Q: The target is a PadR family transcriptional regulator from Lachnospiraceae: MQEERDGESVNRLGFLVLSVLLANNADNRMAAMSLKEIMQTEDLDVKENTLFKKLRDYENQGYVKKGMKDGKANTFYITDDGKEFLEQNKK

The starting nanobody, numbered sequentially rather than by an antibody scheme, is: QLQLVESGGGLVQAGGSMRLSCAASGSIISSIMGWHRQAPGKQRELVAAIRSSSTHYDDSVKGRFTISRDNTKNTVYLQMNSLKVEDTAVYYCARFDRGRYGGQYYWGQGTQVTVSS

Co-folded model of the target and the binder:
């Protein structure tokens, strides 16, 4: 039962997440956003764990980095590589 | 118009202590506040930041510097102990607010900290 397109769903979520970070100027350790902040800013229609896995994947690819902690919660910000990736895939 | 006014910089001997203050012209309760520094010939770098009660420090200052805030005075502080010559820089107060139009940074004009050997 492999009907859905994991690559398509992941691409849409990934573009949306990077767009949220960029639109909120979350582009450095001080301004990084937690998962809760990202989900409060935009309805991503995914579970928090799914969002976390996507952010981890993008961290491994250099599109995001961890910022300062918000209590015990990790935060993430978009890198210059992430901004370039987002720009290339809009055209 | 939000304003940030730094004070407390100056000349200090290595091993000494100094406290920087940054007074904001409005409530800082929901803001992320931080200190950056820029040494001659280097890029401005984050030194410490505070979000609610969570704090962050650059590895080069951990255990020596403490950031704190007084929300009733709309003021953030940087206590600097065991100062080293390498800490010599212009220190900038930073405020970051996130709102419906995205996030916005505000910067002070900076205060010079000079650590002599």
């Amino acid at each position: 039962m492999q009907e859905e397109r994991d690559g398509e769903s992941v691409n849409r979520l990934g573009f949306l997440v990077l767009s949220v970070l960029l639109a909120n100027n979350a582009d450095n350790r001080m301004a990084a956003m937690s998962l809760k902040e990202i989900m409060q800013t935009e309805d991503l229609d995914v579970k928090e764990n799914t969002l976390f896995k996507k952010l981890r994947d993008y961290e491994n690819q250099g599109y995001v980095k961890k910022g300062m902690k918000d209590g015990k919660a990790n935060t993430f910000y978009i890198t210059d590589d992430g901004k370039e990736f987002l720009e290339q895939n809009k055209k | 118009q939000l304003q940030l006014v730094e004070s407390g910089g100056g000349l200090v001997q290595a091993g000494g202590s100094m406290r920087l203050s940054c007074a904001a012209s409005g409530s800082i309760i929901s803001s992320i506040m931080g200190w950056h520094r820029q040494a001659p010939g280097k890029q401005r770098e984050l030194v410490a930041a505070i979000r609610s009660s969570s704090t962050h420090y650059d590895d080069s200052v951990k255990g020596r510097f403490t950031i704190s805030r007084d929300n009733t005075k709309n003021t953030v502080y940087l206590q600097m102990n065991s100062l080293k010559v390498e800490d010599t820089a212009v220190y900038y107060c930073a405020r970051f607010d996130r709102g419906r139009y995205g996030g916005q940074y505000y910067w002070g004009q900076g205060t010079q900290v000079t650590v002599s050997s």

A: All structures and binding effects discussed here are predicted, not measured.

Q: Give me a call on Phe96→Leu with Gly99→Tyr in the binder: keep, cut, or indifferent?

A: Indifferent; predicted binding is flat, so the starting sequence remains the incumbent, the best design so far. In CDR3, Phe96 rests against the target's Asn25 and Ala31, while the smaller leucine keeps only Ala31. Position 99 just grazes target Asn24 as either residue. Framework Leu46 gains contact with target Arg29.

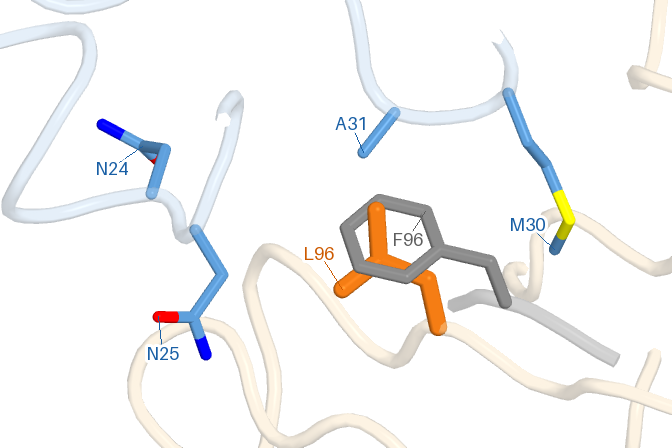
Phe96→Leu is shown near target Asn24, Asn25, Met30 and Ala31, with the old side chain gray, the new one orange and target residues blue. Throughout, dashed lines are the polar contacts of just the one model drawn; only those that persist from model to model count as bonds in the text.

Q: Does the design with Ile32→Lys and Tyr105→Val still hold the target as well?

A: No, it is predicted to hold less well. Ile32 in CDR1 lies against target Met30, and Tyr105 in CDR3 hydrogen-bonds to target Asn28. The variant has no reliable pose, but a charge may suit the greasy methionine poorly, and valine may be too short to reach the target.

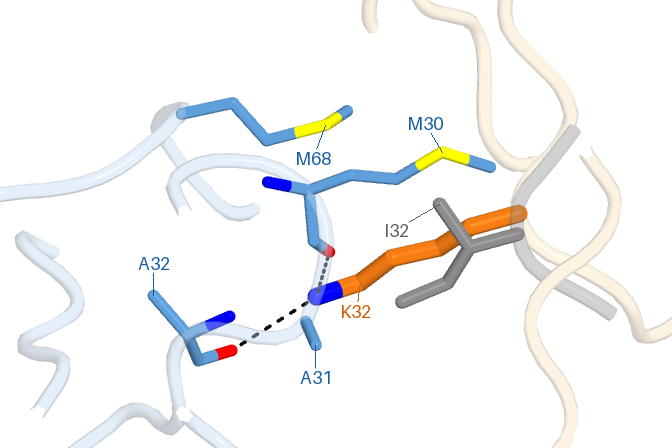
Ile32→Lys is shown with target Met30, Ala31, Ala32 and Met68.

Q: Is Arg98→His with Gly103→Pro predicted to improve on the incumbent?

A: No, a step backward. In CDR3, Arg98 touches the target's Asn24 and Met33 and hydrogen-bonds to its Ala31 backbone, while Gly103's backbone bonds to target Asn25. The new arrangement is uncertain. Histidine may lack the reach, and proline may distort the loop.

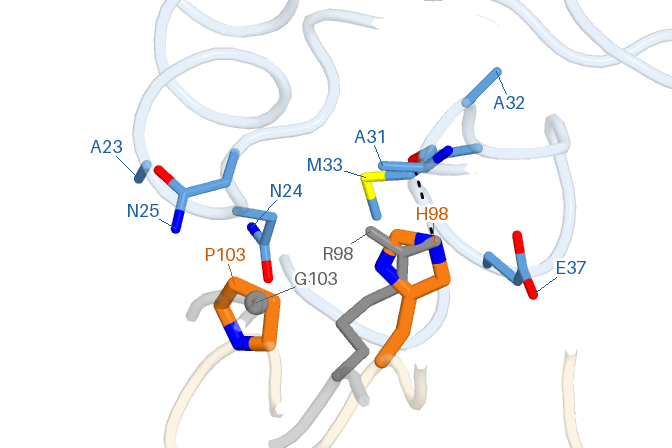
Arg98→His and Gly103→Pro appear with target Asn24, Asn25, Ala31 and Met33.

Q: Keep, cut, or indifferent on Ile32→Tyr?

A: Indifferent; modelled binding is level. The binder trades packing against target Met30 for a hydrogen bond to target Glu37, and the two may roughly cancel.

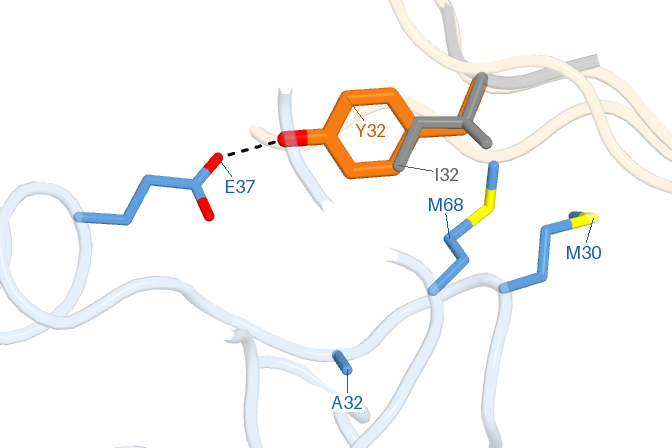
Ile32→Tyr is shown with target Met30, Ala32, Glu37 and Met68.

Q: Does the Phe96→Tyr design hold on as well as the incumbent?

A: Yes, just as well in the prediction, though the incumbent stays as it is. The ring still meets target Ala31 and now hydrogen-bonds to the backbone of target Asn24, in place of packing against target Asn25. Binder Tyr105 also gains a bond to that Asn25's backbone. Extra hydrogen bonds need not pay, since polar groups give up water to form them.

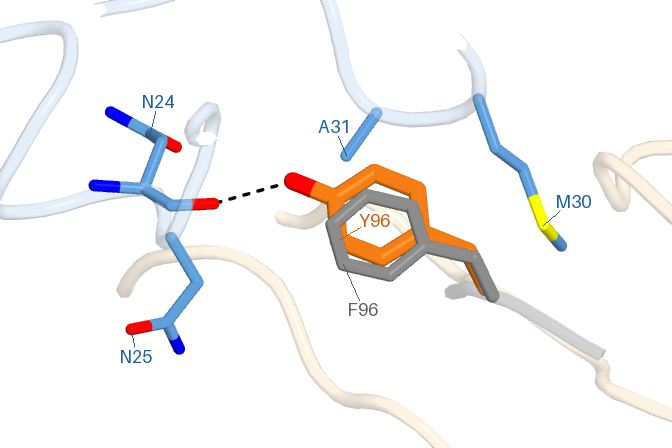
Phe96→Tyr is shown with target Asn24, Asn25, Met30 and Ala31.

Q: Is Arg98→Tyr with Tyr105→Trp expected to be an improvement?

A: No, a step backward. The swaps replace the side chains that bond to the target's Ala31 backbone and Asn28. No dependable pose emerges, so it is only an inference that one or both of the bulky new rings fit badly.

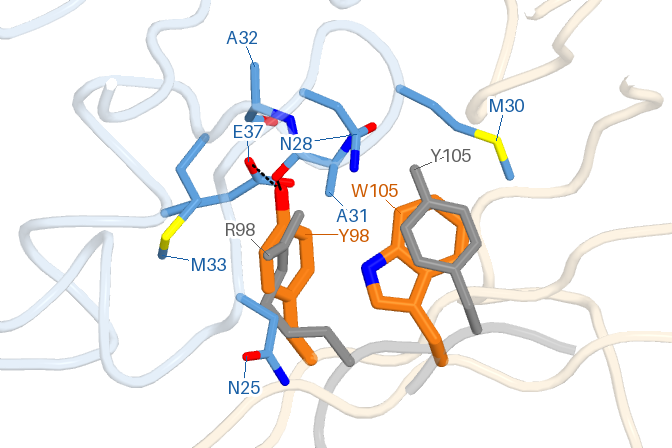
Arg98→Tyr and Tyr105→Trp appear with target Asn25, Asn28, Ala31 and Met33.

Q: What is the call on Asp97→Glu?

A: Indifferent; predicted binding is flat. This CDR3 position makes no lasting contact with the target before or after, and the swap preserves its charge.

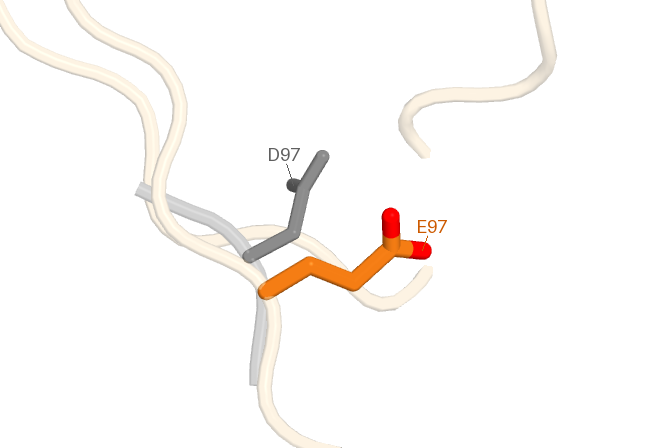
Asp97→Glu is shown with no target residue near enough to draw.

Q: With Met33→Val and Ala94→Tyr, does the binder hold on as well?

A: No, its computed hold weakens. The binder's own Met33, in CDR1, only brushes target Met30, while Ala94 in CDR3 sits against it. The variant cannot be placed with confidence. Tyrosine may crowd that methionine, though the valine could also unsettle the nanobody's fold.

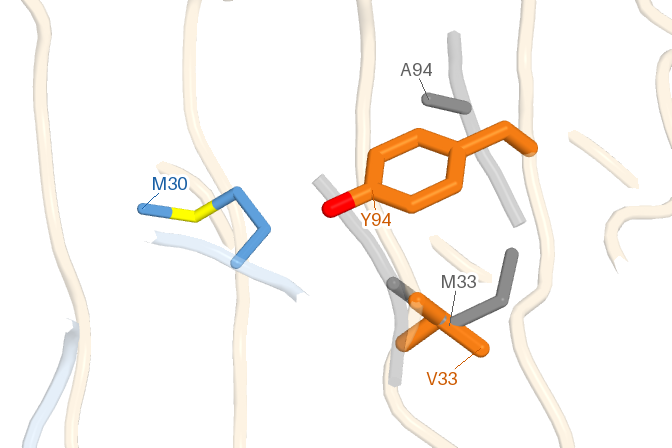
Ala94→Tyr and Met33→Val appear with target Met30.

Q: Is Arg98→Tyr with Gly103→Leu predicted to beat the incumbent?

A: No, a large step backward. The arginine that reaches target Asn24, Ala31 and Met33 goes, along with the glycine that bonds to target Asn25. The resulting pose is unresolved. Glycine allows backbone shapes that leucine resists, which may matter here.

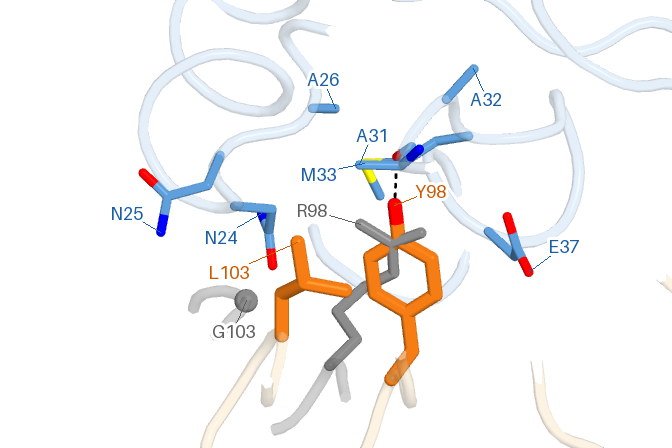
Arg98→Tyr and Gly103→Leu appear with target Asn24, Asn25, Ala31 and Met33.

Q: Gly99→Asp: keep, cut, or indifferent?

A: Indifferent; computed binding hardly moves. Aspartate only skims target Asn24, as glycine and tyrosine do, suggesting that this position lies at the rim of the interface.

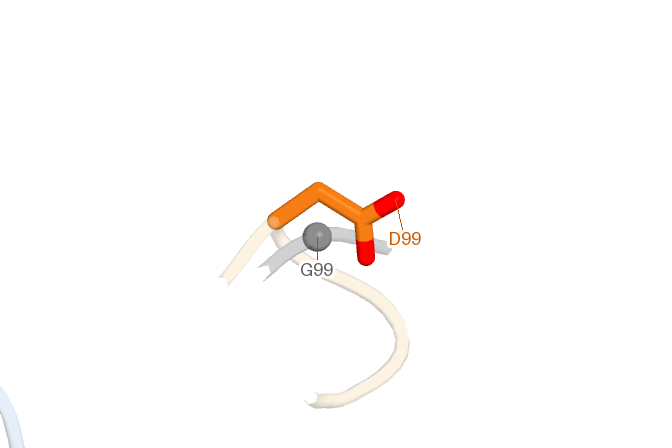
Gly99→Asp is shown with no target residue close enough to include.

Q: Does the design with Gly34→Arg and Arg51→Pro keep its hold?

A: No, it is predicted to hold far less well. Gly34 in CDR1 lightly touches target Met30. Arg51 in CDR2 forms salt bridges with the target's Glu37 and Asp70, bonds to its Ala32 backbone and leans on its Met68. There is no trustworthy new pose, but proline has neither the charge nor the reach for that role.

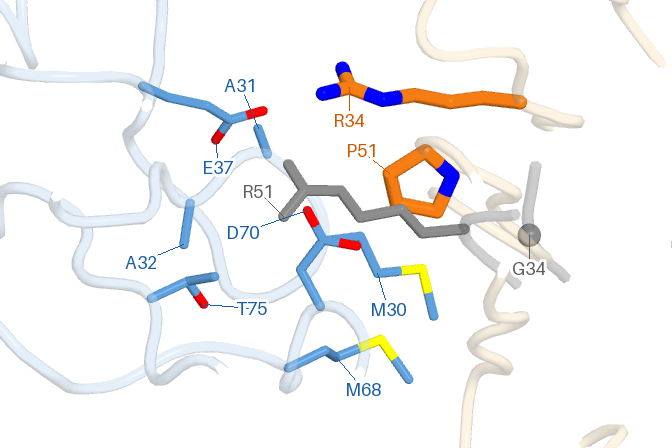
Arg51→Pro and Gly34→Arg appear with target Met30, Ala32, Glu37, Met68 and Asp70.

Q: Is Gly34→Arg alone a predicted improvement?

A: No, a step backward, again without a settled pose. There may be no room for a long, charged side chain near target Met30. The loss is smaller than with the pair, implying that Arg51→Pro adds harm of its own.

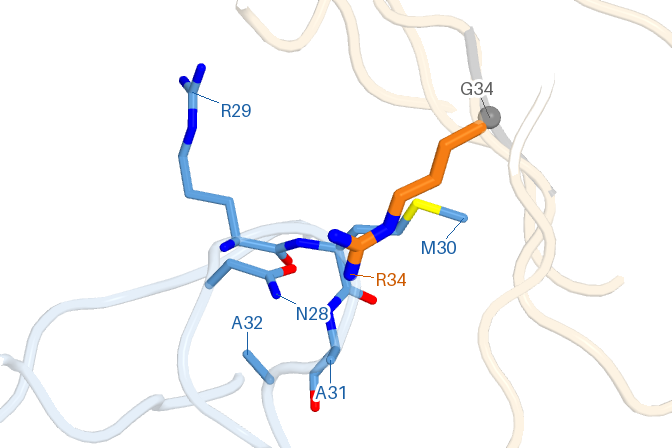
Gly34→Arg, with the variant laid onto the earlier design's pose, is shown near target Arg29, Met30 and Ala31.

Q: Give me a call on Arg98→Ile with Gly103→Leu.

A: Cut; predicted binding worsens sharply. The binder again gives up the residues that bond to the target's Ala31 backbone and Asn25, and its new placement is unclear. Isoleucine's short, nonpolar side chain cannot supply arginine's hydrogen bond. Both designs with Leu103 fare very badly, which casts suspicion on it, but both also replace Arg98.

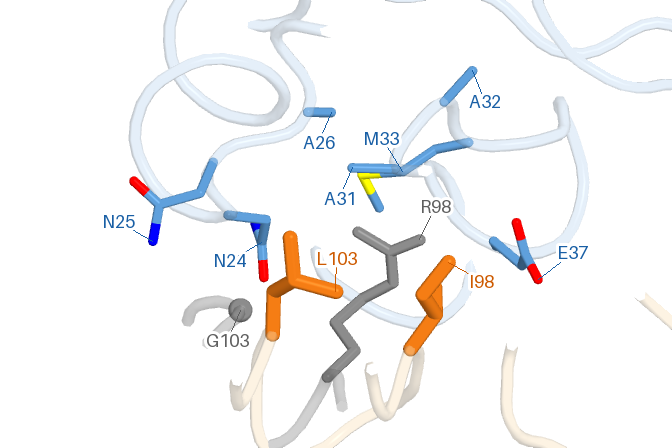
Arg98→Ile and Gly103→Leu appear with target Asn24, Asn25, Ala31 and Met33.

Q: Does the design with Ile32→Val and Phe96→Tyr hold the target as well as before?

A: Yes, and even better in the prediction, so it becomes the incumbent. Val32 still nestles against target Met30, and Tyr96 bonds to the target's Asn24 backbone while touching its Ala31. Binder Gly103 gains a backbone hydrogen bond to target Asn24, and binder Tyr105 gains bonds to the target's Asp27 and Asn25 backbone. Binder His56 loses its bond to target Arg29. Since Phe96→Tyr alone is flat, the smaller valine seems to matter, perhaps by letting CDR3 settle, but whether it helps without the tyrosine is unknown.

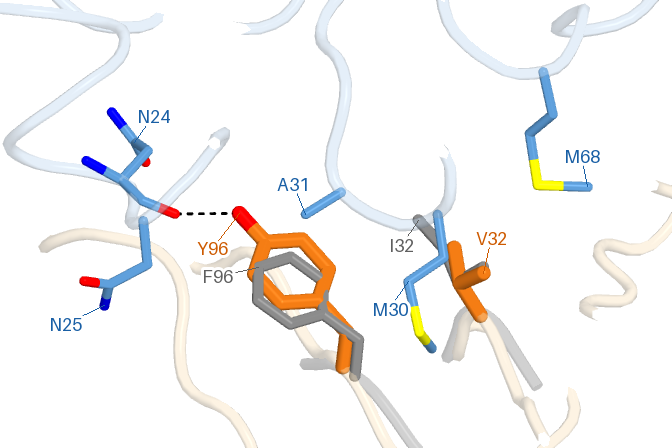
Phe96→Tyr and Ile32→Val appear with target Asn24, Asn25, Met30, Ala31 and Met68.

Q: Is His56→Tyr predicted to improve on this incumbent?

A: Yes, an improvement, and it is carried forward. His56 in CDR2 lies against the target's Arg29 and Met68. Tyrosine keeps both contacts and adds a hydrogen bond to that arginine. Its larger ring may cover the two long side chains better while bringing a hydroxyl within bonding range.

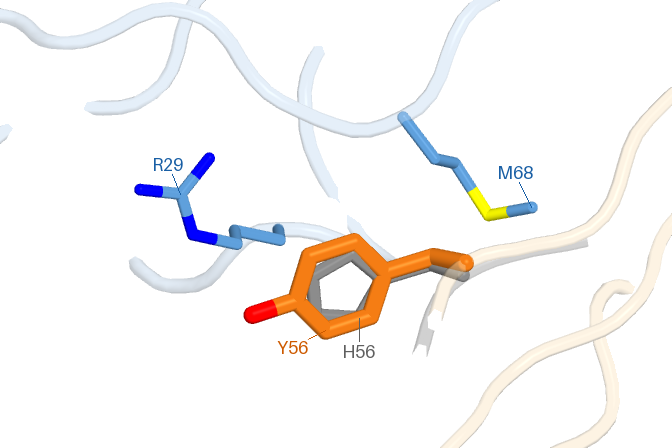
His56→Tyr is shown with target Arg29 and Met68.

Q: Ser53→Thr with Tyr105→Met: keep, cut, or indifferent?

A: Keep; modelled binding improves, and both swaps join the incumbent. In CDR2, Thr53 retains serine's hydrogen bond to the backbone of target Gly71 and adds one to target Asp70. Binder Tyr105 bonds to the target's Asp27, Asn28 and Asn25 backbone and touches its Asn25, Met30 and Ala31, whereas Met105 keeps only the Met30 contact. Those polar bonds may therefore be worth little, and a flexible, nonpolar side chain may suit the spot. Neither swap is tested alone, so the credit cannot be divided.

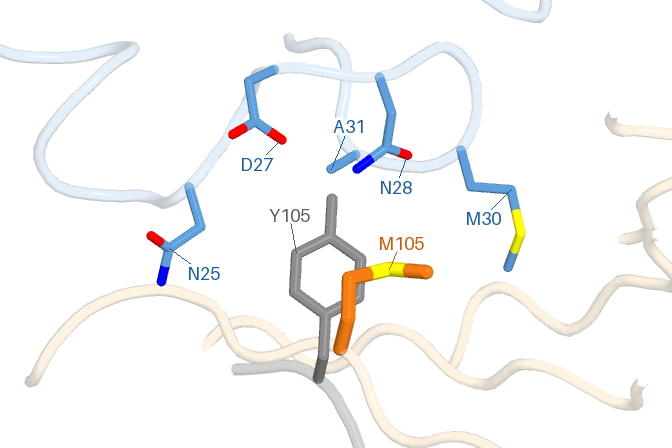
Tyr105→Met is shown with target Asn25, Asp27, Asn28, Met30 and Ala31.

Q: With Arg95→Lys and Arg98→Lys, does the binder still hold on as well?

A: No, it is expected to hold less well, and the incumbent stands. Position 95 in CDR3 scarcely reaches target Met30 as either residue. Binder Arg98 by now forms a salt bridge with target Glu37, besides meeting the target's Asn24, Met33 and Ala31 backbone. Lys98 loses the backbone bond and only grazes the other three. That points to position 98 as the likelier cause: lysine keeps the charge but lacks arginine's broad, flat hydrogen-bonding tip.

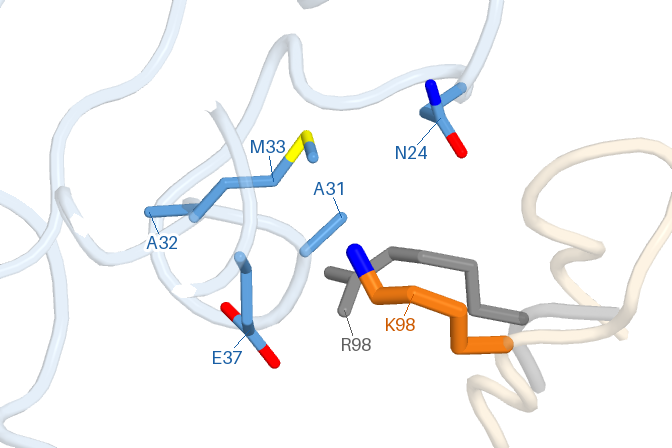
Arg98→Lys is shown with target Asn24, Ala31, Ala32, Met33 and Glu37.

Q: Is Ser54→Gln with Tyr96→Met a predicted improvement?

A: No, a step backward. In CDR2, Gln54 preserves serine's contact with target Lys69 and the bond to its backbone, and also touches target Met68. Binder Met96 rests on the target's Met30 and Ala31 but loses tyrosine's bond to the Asn24 backbone. Elsewhere, binder His36 parts from target Met30, binder Arg51 loses its salt bridge to target Glu37, and binder Thr53 loses its bond to target Asp70. Either swap may shift the binder enough to cost more than the new packing returns.

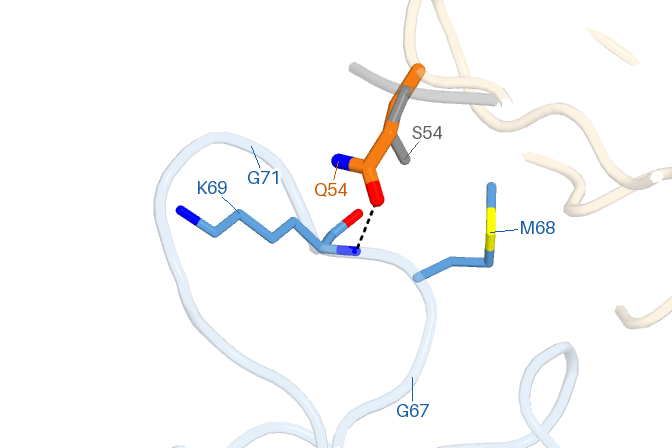
Ser54→Gln, with the old binder laid onto the new pose, is shown near target Gly67, Met68, Lys69 and Gly71.

Q: What is the call on Val32→Thr with Ala49→Arg?

A: Cut; computed binding is far worse. Thr32 still touches target Met30, though it brings a hydroxyl to a nonpolar contact. Ala49 in CDR2 sits against target Met68, whereas Arg49 lies against target Met30. Binder Leu46 picks up contact with target Met68 as binder Arg51 loses it, and binder Thr53 loses its bonds to target Asp70 and Gly71. The long arginine may pry CDR2 away, although the threonine could share the blame.

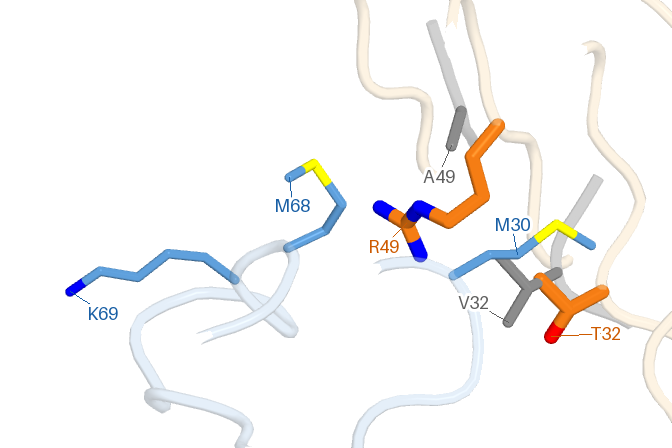
Ala49→Arg and Val32→Thr appear with target Met30, Met68 and Lys69.

Q: Which design comes out best overall?

A: The one carrying Ile32→Val, Ser53→Thr, His56→Tyr, Phe96→Tyr and Tyr105→Met. It is predicted to bind far better than the start, with a confidently modelled interface: QLQLVESGGGLVQAGGSMRLSCAASGSIISSVMGWHRQAPGKQRELVAAIRSTSTYYDDSVKGRFTISRDNTKNTVYLQMNSLKVEDTAVYYCARYDRGRYGGQMYWGQGTQVTVSS

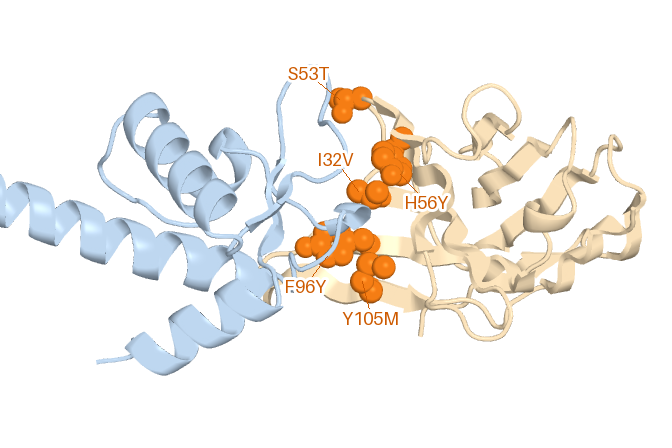
The whole final complex is shown with the target pale blue, the binder pale orange and the side chains that differ from the start as orange spheres.

Q: What does this target want from a binder?

A: The predictions favor a snug, largely nonpolar cradle for target Met30, formed by the binder's Val32, His36, Leu46, Ala94 and Met105. Beside it they favor two binder arginines: Arg51 pairs with target Glu37 and Asp70, and Arg98 reaches target Glu37 and the Ala31 backbone. The preferred design also lays Tyr56 against target Arg29 and Met68, and uses the hydroxyl-bearing Thr53, Ser54 and Tyr96 to bond to the target's loops at Lys69 to Gly71 and at Asn24.

Binder positions 34, 49 and 94 appear best kept small, and 103 best left as glycine, while 97 and 99 tolerate the swaps tried. Designs that put lysine or threonine at 32, or replace Arg51 or Arg98, all fare worse in the predictions. Most of that evidence comes from paired swaps, but it argues against crowding the target's Met30 and Met68, and against assuming that any positive charge can stand in for arginine.